The target is a bacterial NUDIX hydrolase.

Target sequence: MLSFDIGSHRFQLRAAAVIVEDGYALLHRLEGDPIWALPGGRVEPGEPAASTVVREMLEETGEHLECRELLFVVENFFEYNGKPQHEVGLYFRSTLRPDSYLRDKVISHKGIEDNKALEFRWFQLVELESVNLHPAFLRGALAAQPVGVSHIVQGK

Starting binder: VLTASTFAELLARAENGEDVDVDELYSAFSVYYRARKEGDDDEDEEERREKLTALARYLLANQ

In silico complex, binder last:
Amino acid sequence: MLSFDIGSHRFQLRAAAVIVEDGYALLHRLEGDPIWALPGGRVEPGEPAASTVVREMLEETGEHLECRELLFVVENFFEYNGKPQHEVGLYFRSTLRPDSYLRDKVISHKGIEDNKALEFRWFQLVELESVNLHPAFLRGALAAQPVGVSHIVQGK
Amino acid sequence: VLTASTFAELLARAENGEDVDVDELYSAFSVYYRARKEGDDDEDEEERREKLTALARYLLANQ
């Protein structure tokens, strides 16, 4: 598993989907968690990060997500349950199928992760600065239309 | 008519190198997923993860 303790830190390799359409971004959280994040999950050994994005969306929502170009390589430093985290994130531009039930932007959608309820919700890009979205650079960056890959260091 | 066993059959064919129609495979997966979500599936977690990994690779290669 590409999540393990090394020195004082927990290392993780994560892949996530940047799903932006019609001026909205799709975010998820564990139901009741105050923190929103991009949909995604931990990369498994031997698995390309793009495959992680597709697999995690299948697992959590039953939806086929088209995974497109890499947008961000993120070094993310934060604390979780009092333990420092050293996370590397690979964030891919991704698109929903035209007939996906997730495209209804009015309602929250339910998902599943290891028998836990997930909440998926669309947020207007212009409102993201007021959303508790992590990592924080996304609050401004998701509105941009970047060309090429950006390297981001968050929390150092 | 698509069933959970139809998903396993189509996925196995895709894994064996056959050119399986992406929309057909995904439709069969949707039936399988619904059955799992409703608790009708007694599949263990590792077996499920292997199937979803294989499906994800196939979908990505054919998107």

Every structure and binding outcome here comes from computation, and none from experiment.

## Trial 1

What does F29I+L59M+L60F do to the starting binder? Computed binding goes down sharply. The original side chains cover a largely nonpolar stretch of the target: F29 meets L58 and G62, L59 meets V54, L58 and H64, and L60 meets A50 and S51. The variant has no reliable placement, suggesting that hydrophobicity alone is not enough.

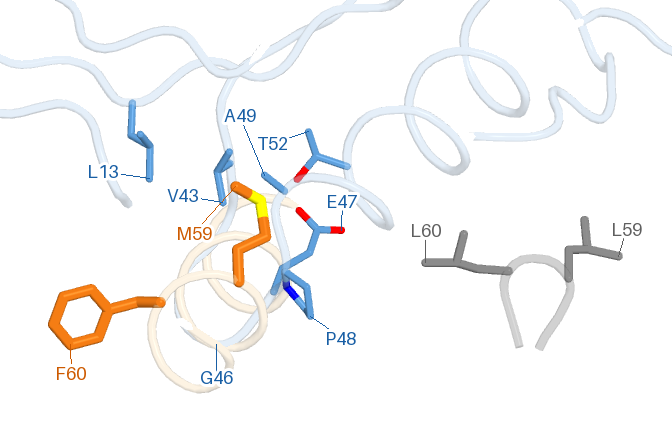
L59M+L60F overlaid on the earlier pose near target P48, A49 and T52, with old side chains gray, new ones orange and target residues blue. Each close-up shows one of several predicted models, with close polar atoms joined by dashes; the text goes by what most predictions agree on, which may be fewer bonds.

## Trial 2

How does V22Y+F29L+R49K fare? It is a far poorer predicted binder, with no dependable pose. Binder V22 only grazes target H64, and lysine retains R49's positive charge near target R55. Losing the F29 ring is a plausible cause, though the bulky new tyrosine could also matter.

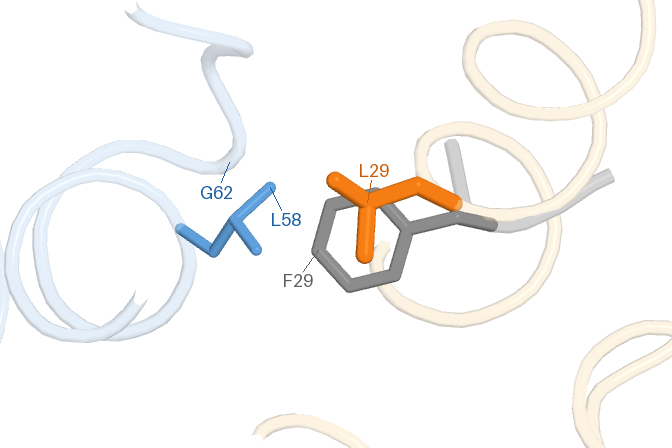
F29L overlaid on the earlier pose beside target L58 and G62.

## Trial 3

What happens with E47D+L52F+L60A? The calculation strongly disfavors it and cannot place the binder confidently. Binder E47 has no stable contact to lose. Phenylalanine may crowd the spot where L52 meets target E59, while alanine may be too short to cover target A50 and S51.

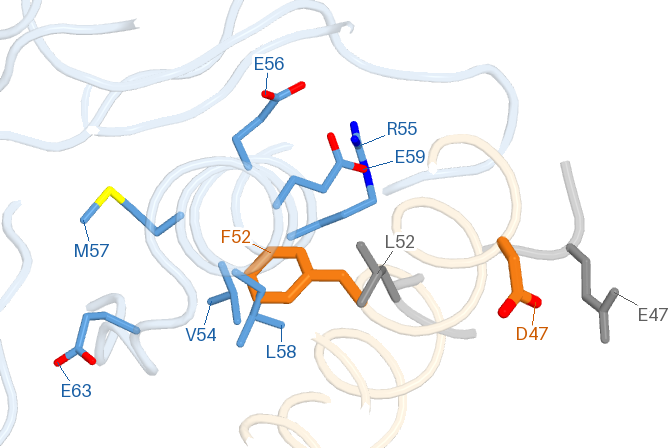
L52F+E47D overlaid on the earlier pose near target R55, L58 and E59.

## Trial 4

Where does D23Q+F29A+R57N lead? The modelled interface deteriorates badly, leaving no trustworthy pose. Glutamine lacks the charge for D23's salt bridge to target R97, and alanine removes the ring lying against target L58 and G62. Either probably matters more than R57's faint contact with target G46 and S51.

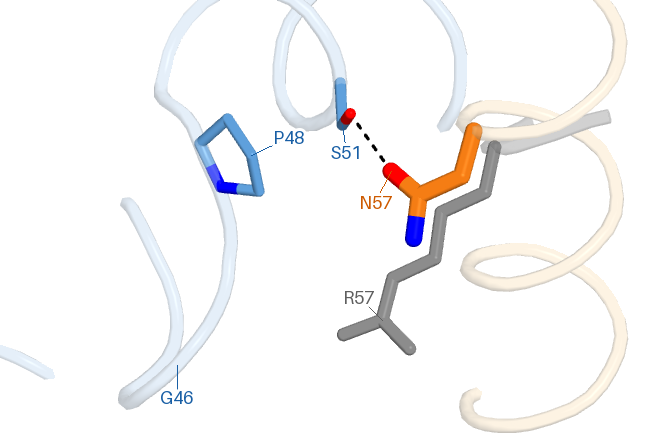
R57N near target G46, P48 and S51.

## Trial 5

What about D23Y+R57S+Q63V? This is expected to hurt greatly, and the binder's position becomes uncertain. The acid facing target R97 is again removed. Valine also lacks the reach and polar tip of Q63, which rests on target E66 and C67 and hydrogen-bonds to the C67 backbone.

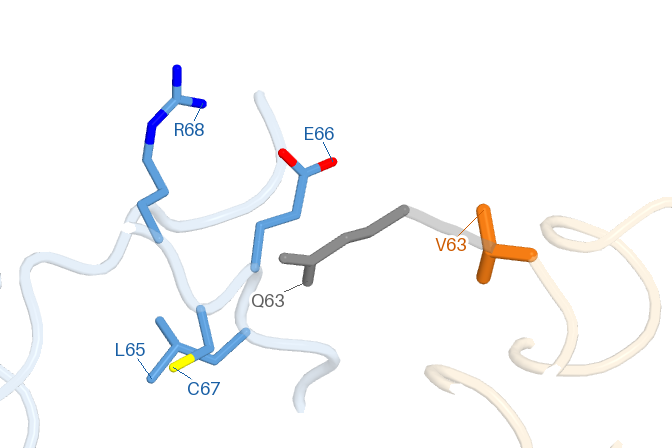
Q63V overlaid on the earlier pose beside target E66 and C67.

## Trial 6

What comes of V1G+V22P+R48F? Computed binding goes up, and this becomes the best design so far. Neither G1 nor P22 holds a contact, and F48 just brushes target E59. Elsewhere, binder Y26 and L52 gain packing on target L58, and Y33 on target E59. Binder Y26 loses its hydrogen bond to target E63, and L59 leaves target V54. The benefit may be indirect, through how the helices sit, and no single change can be credited.

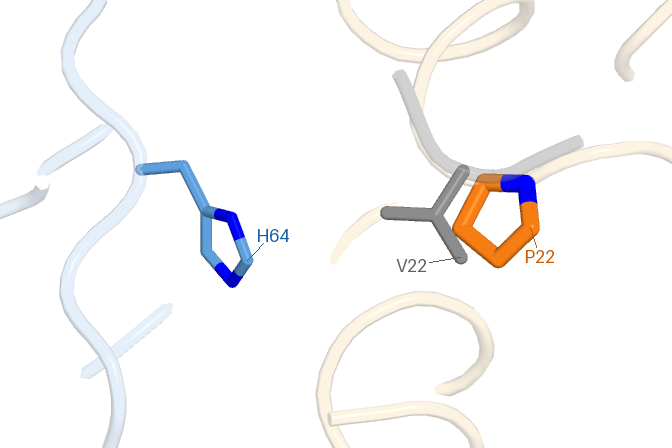
V22P beside target H64.

## Trial 7

How does Y26T+R49E+L55F compare with the trial 6 design? The modelled interface deteriorates markedly. Binder Y26 packs against target L58, E63, H64 and R97 and hydrogen-bonds to the G62 and H64 backbone, whereas the short threonine scarcely reaches H64. Reversing R49's charge removes its salt bridges to target E59 and D114. F55 still meets target L58, but the binder shifts and Q63 slips off target E66.

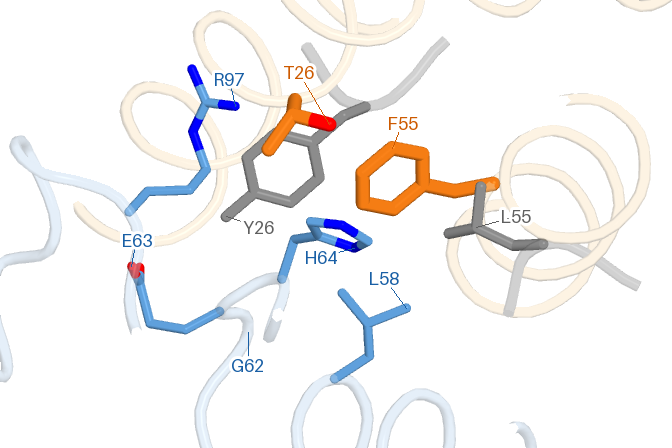
Y26T+L55F among target L58, G62, E63, H64 and R97.

## Trial 8

What is the effect of Y26M+A56D? The result is a much poorer predicted binder. Methionine keeps contact with target H64 and R97 but loses tyrosine's hydrogen bonds. D56 hydrogen-bonds to target H64, yet puts a charge against nonpolar target V54, which is probably costly. The pose moves, taking binder L59 off target L58 and binder L60 off target A50 and S51.

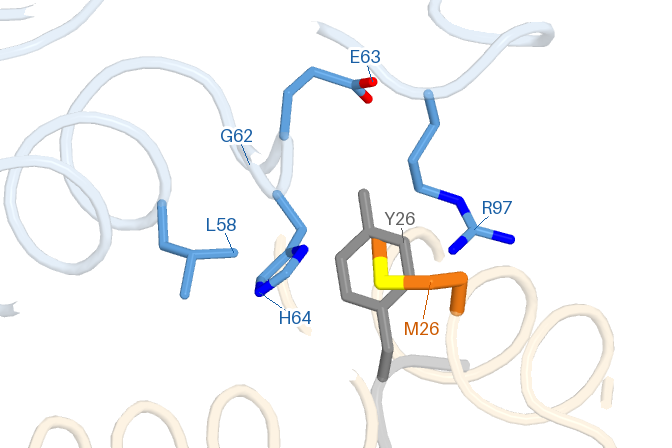
Y26M among target L58, G62, E63, H64 and R97.

## Trial 9

How does the calculation treat Y26F+R57Y+L59F? Computed binding stays about level, and the trial 6 design is retained. F26 gives up the hydrogen bonds and target L58 but still packs on target E63, H64 and R97. Y57 settles against target P48 and S51, and F59 adds target V54 to its contacts. The ring may do much of the work at position 26, or the new packing may offset the losses.

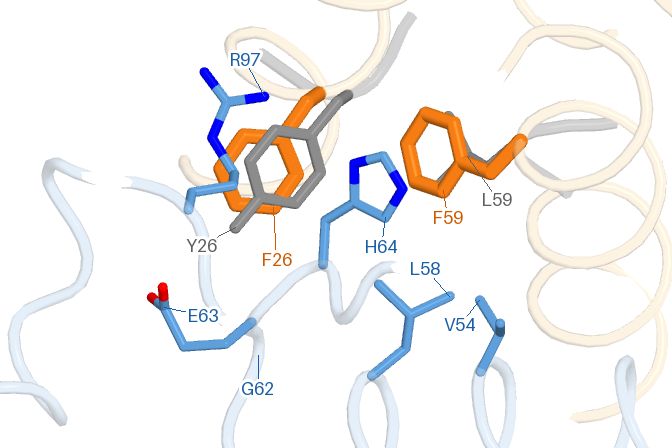
Y26F+L59F near target V54, L58, E63, H64 and R97.

## Trial 10

What follows from F48L+Q63S? The pair is heavily disfavored by the calculation. L48 loses a light touch on target E59. Serine, probably too short, keeps neither Q63's packing on target E66 nor its hydrogen bond to the C67 backbone. As the binder shifts, Y33 loses its packing on target E59, and L59 on target L58.

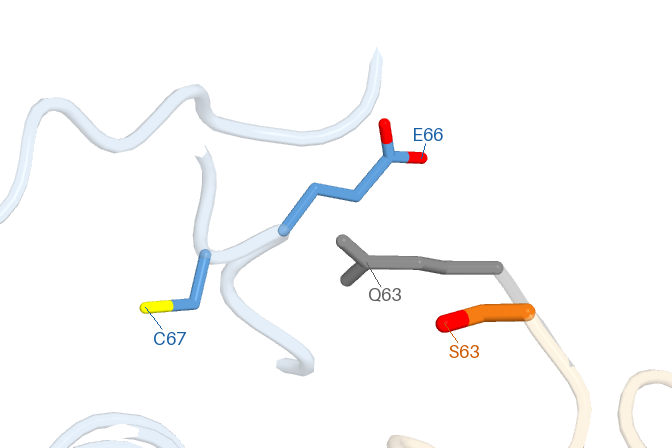
Q63S beside target E66 and C67.

## Trial 11

What does L52F+L59I bring? Computed binding falls steeply, and no convincing pose emerges. Both binder leucines pack on target L58, with L52 also meeting target E59 and L59 meeting target H64. A larger ring or a side chain branched near the backbone may fit poorly here. L52F also appears in trial 3, but is never tested alone.

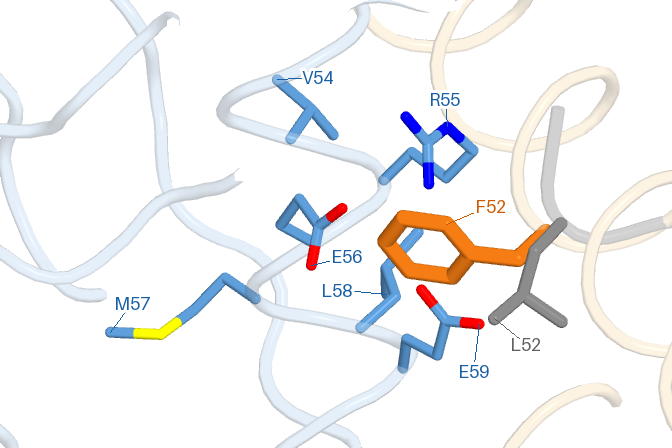
L52F overlaid on the earlier pose near target R55, L58 and E59.

## Trial 12

How does F29L+E45F+L59Y turn out? It is expected to hurt severely, with the binder's placement unresolved. Removing E45 should ease repulsion from target D114, but the F29 ring goes too. Since phenylalanine at binder position 59 is accommodated in trial 9, any trouble from tyrosine there might come from its hydroxyl.

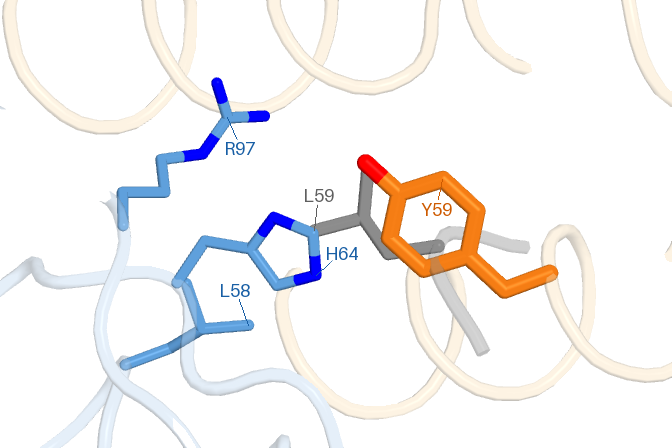
L59Y overlaid on the earlier pose near target L58, H64 and R97.

## Trial 13

What difference does K37R+D41V make? The modelled interface improves, making this the best design so far. Binder K37 has no lasting contact in the trial 6 design, while arginine lightly touches target I112. Position 41, in a binder loop, holds no contact before or after. So little new contact does not really explain the gain.

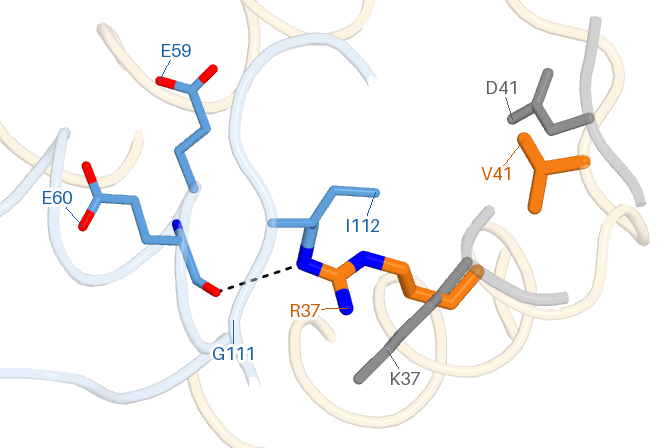
K37R+D41V with target E59, E60, G111 and I112.

## Trial 14

What does Y26R+L60E do to the trial 13 design? Computed binding goes down a long way. Arginine hydrogen-bonds to target H64, but loses tyrosine's contacts with target L58, G62 and E63 and brings positive charge close to target R97. Binder E60 leaves target A50 and S51 for nonpolar V54, an unlikely partner for an acid. A salt bridge gained between binder R49 and target D114 does not compensate.

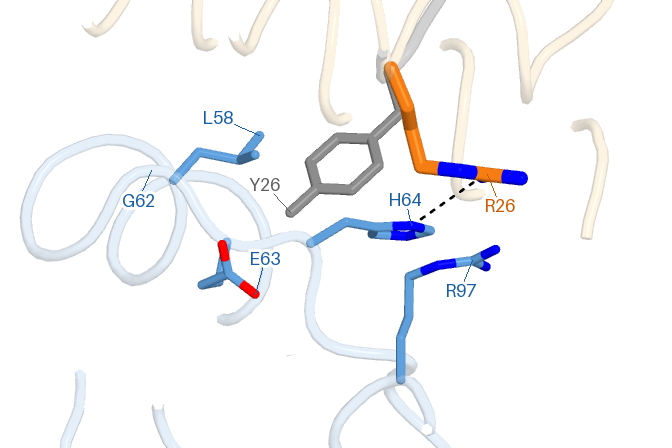
Y26R among target L58, G62, E63, H64 and R97.

## Trial 15

Where does F29Y+R37W+L60I leave the design? It is a poorer predicted binder. Y29 keeps the ring's packing and hydrogen-bonds to the target L58 backbone, W37 lies on target G111 and I112, and I60 adds target V54. Binder Y33 also gains a hydrogen bond to the target E60 backbone. Binder L52 loses target L58, which may matter, but the contacts offer no clear explanation.

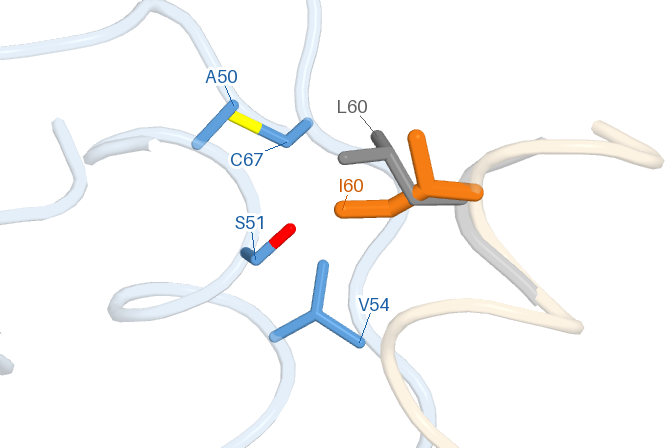
L60I near target A50, S51, V54 and C67.

## Trial 16

What results from Y26H+Y33L? The calculation disfavors it by a wide margin and finds no credible pose. Binder Y33 packs on target E59, T61 and G62 and hydrogen-bonds to their backbone, while leucine has neither ring nor hydroxyl. Histidine is smaller than Y26 and may not span its site. Either loss could be responsible.

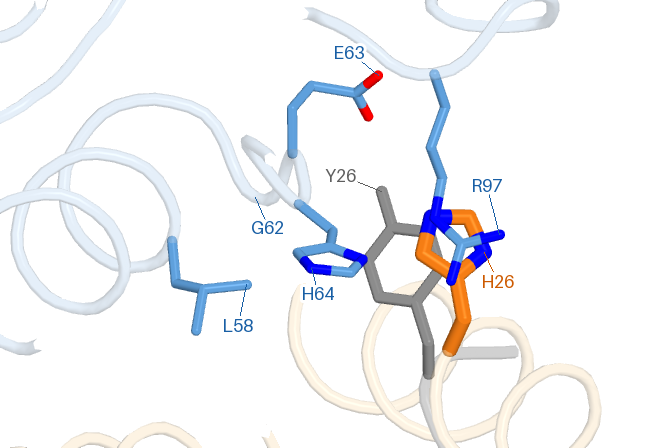
Y26H overlaid on the earlier pose among target L58, G62, E63, H64 and R97.

## What the predictions favor

The best design overall comes from trial 13 and carries V1G+V22P+K37R+D41V+R48F. It is a far better predicted binder than the start, with a confidently modelled interface.

Final binder: GLTASTFAELLARAENGEDVDPDELYSAFSVYYRARREGDVDEDEEEFREKLTALARYLLANQ

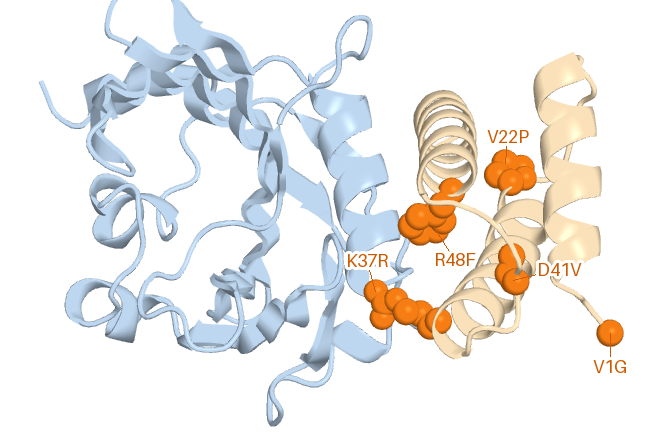
The final complex, with the target pale blue, the binder pale orange and side chains that differ from the start as orange spheres.

The predictions favor aromatic rings on the binder's second helix, set against the target helix around L58 and the loop that follows. Y26 and Y33 combine packing with hydrogen bonds to the target backbone, and F29 covers target L58 and G62. From the binder's third helix, L52, L55 and L59 gather around target L58, small A56 fits against target V54 and R55, and L60 covers target A50 and S51. At the edges, the favored designs keep an acid at binder position 23 for target R97 and a glutamine at 63 for the target C67 backbone.

The calculations argue against losing those rings, shortening Q63, placing positive charge beside target R97, or putting acids at binder positions 56 and 60. Even swaps between hydrophobic residues call for care, although phenylalanine at 26 and 59 is tolerated alongside Y57. Both predicted gains leave the central side chains intact and alter peripheral ones. Because every trial combines changes, these preferences for individual positions remain inferences.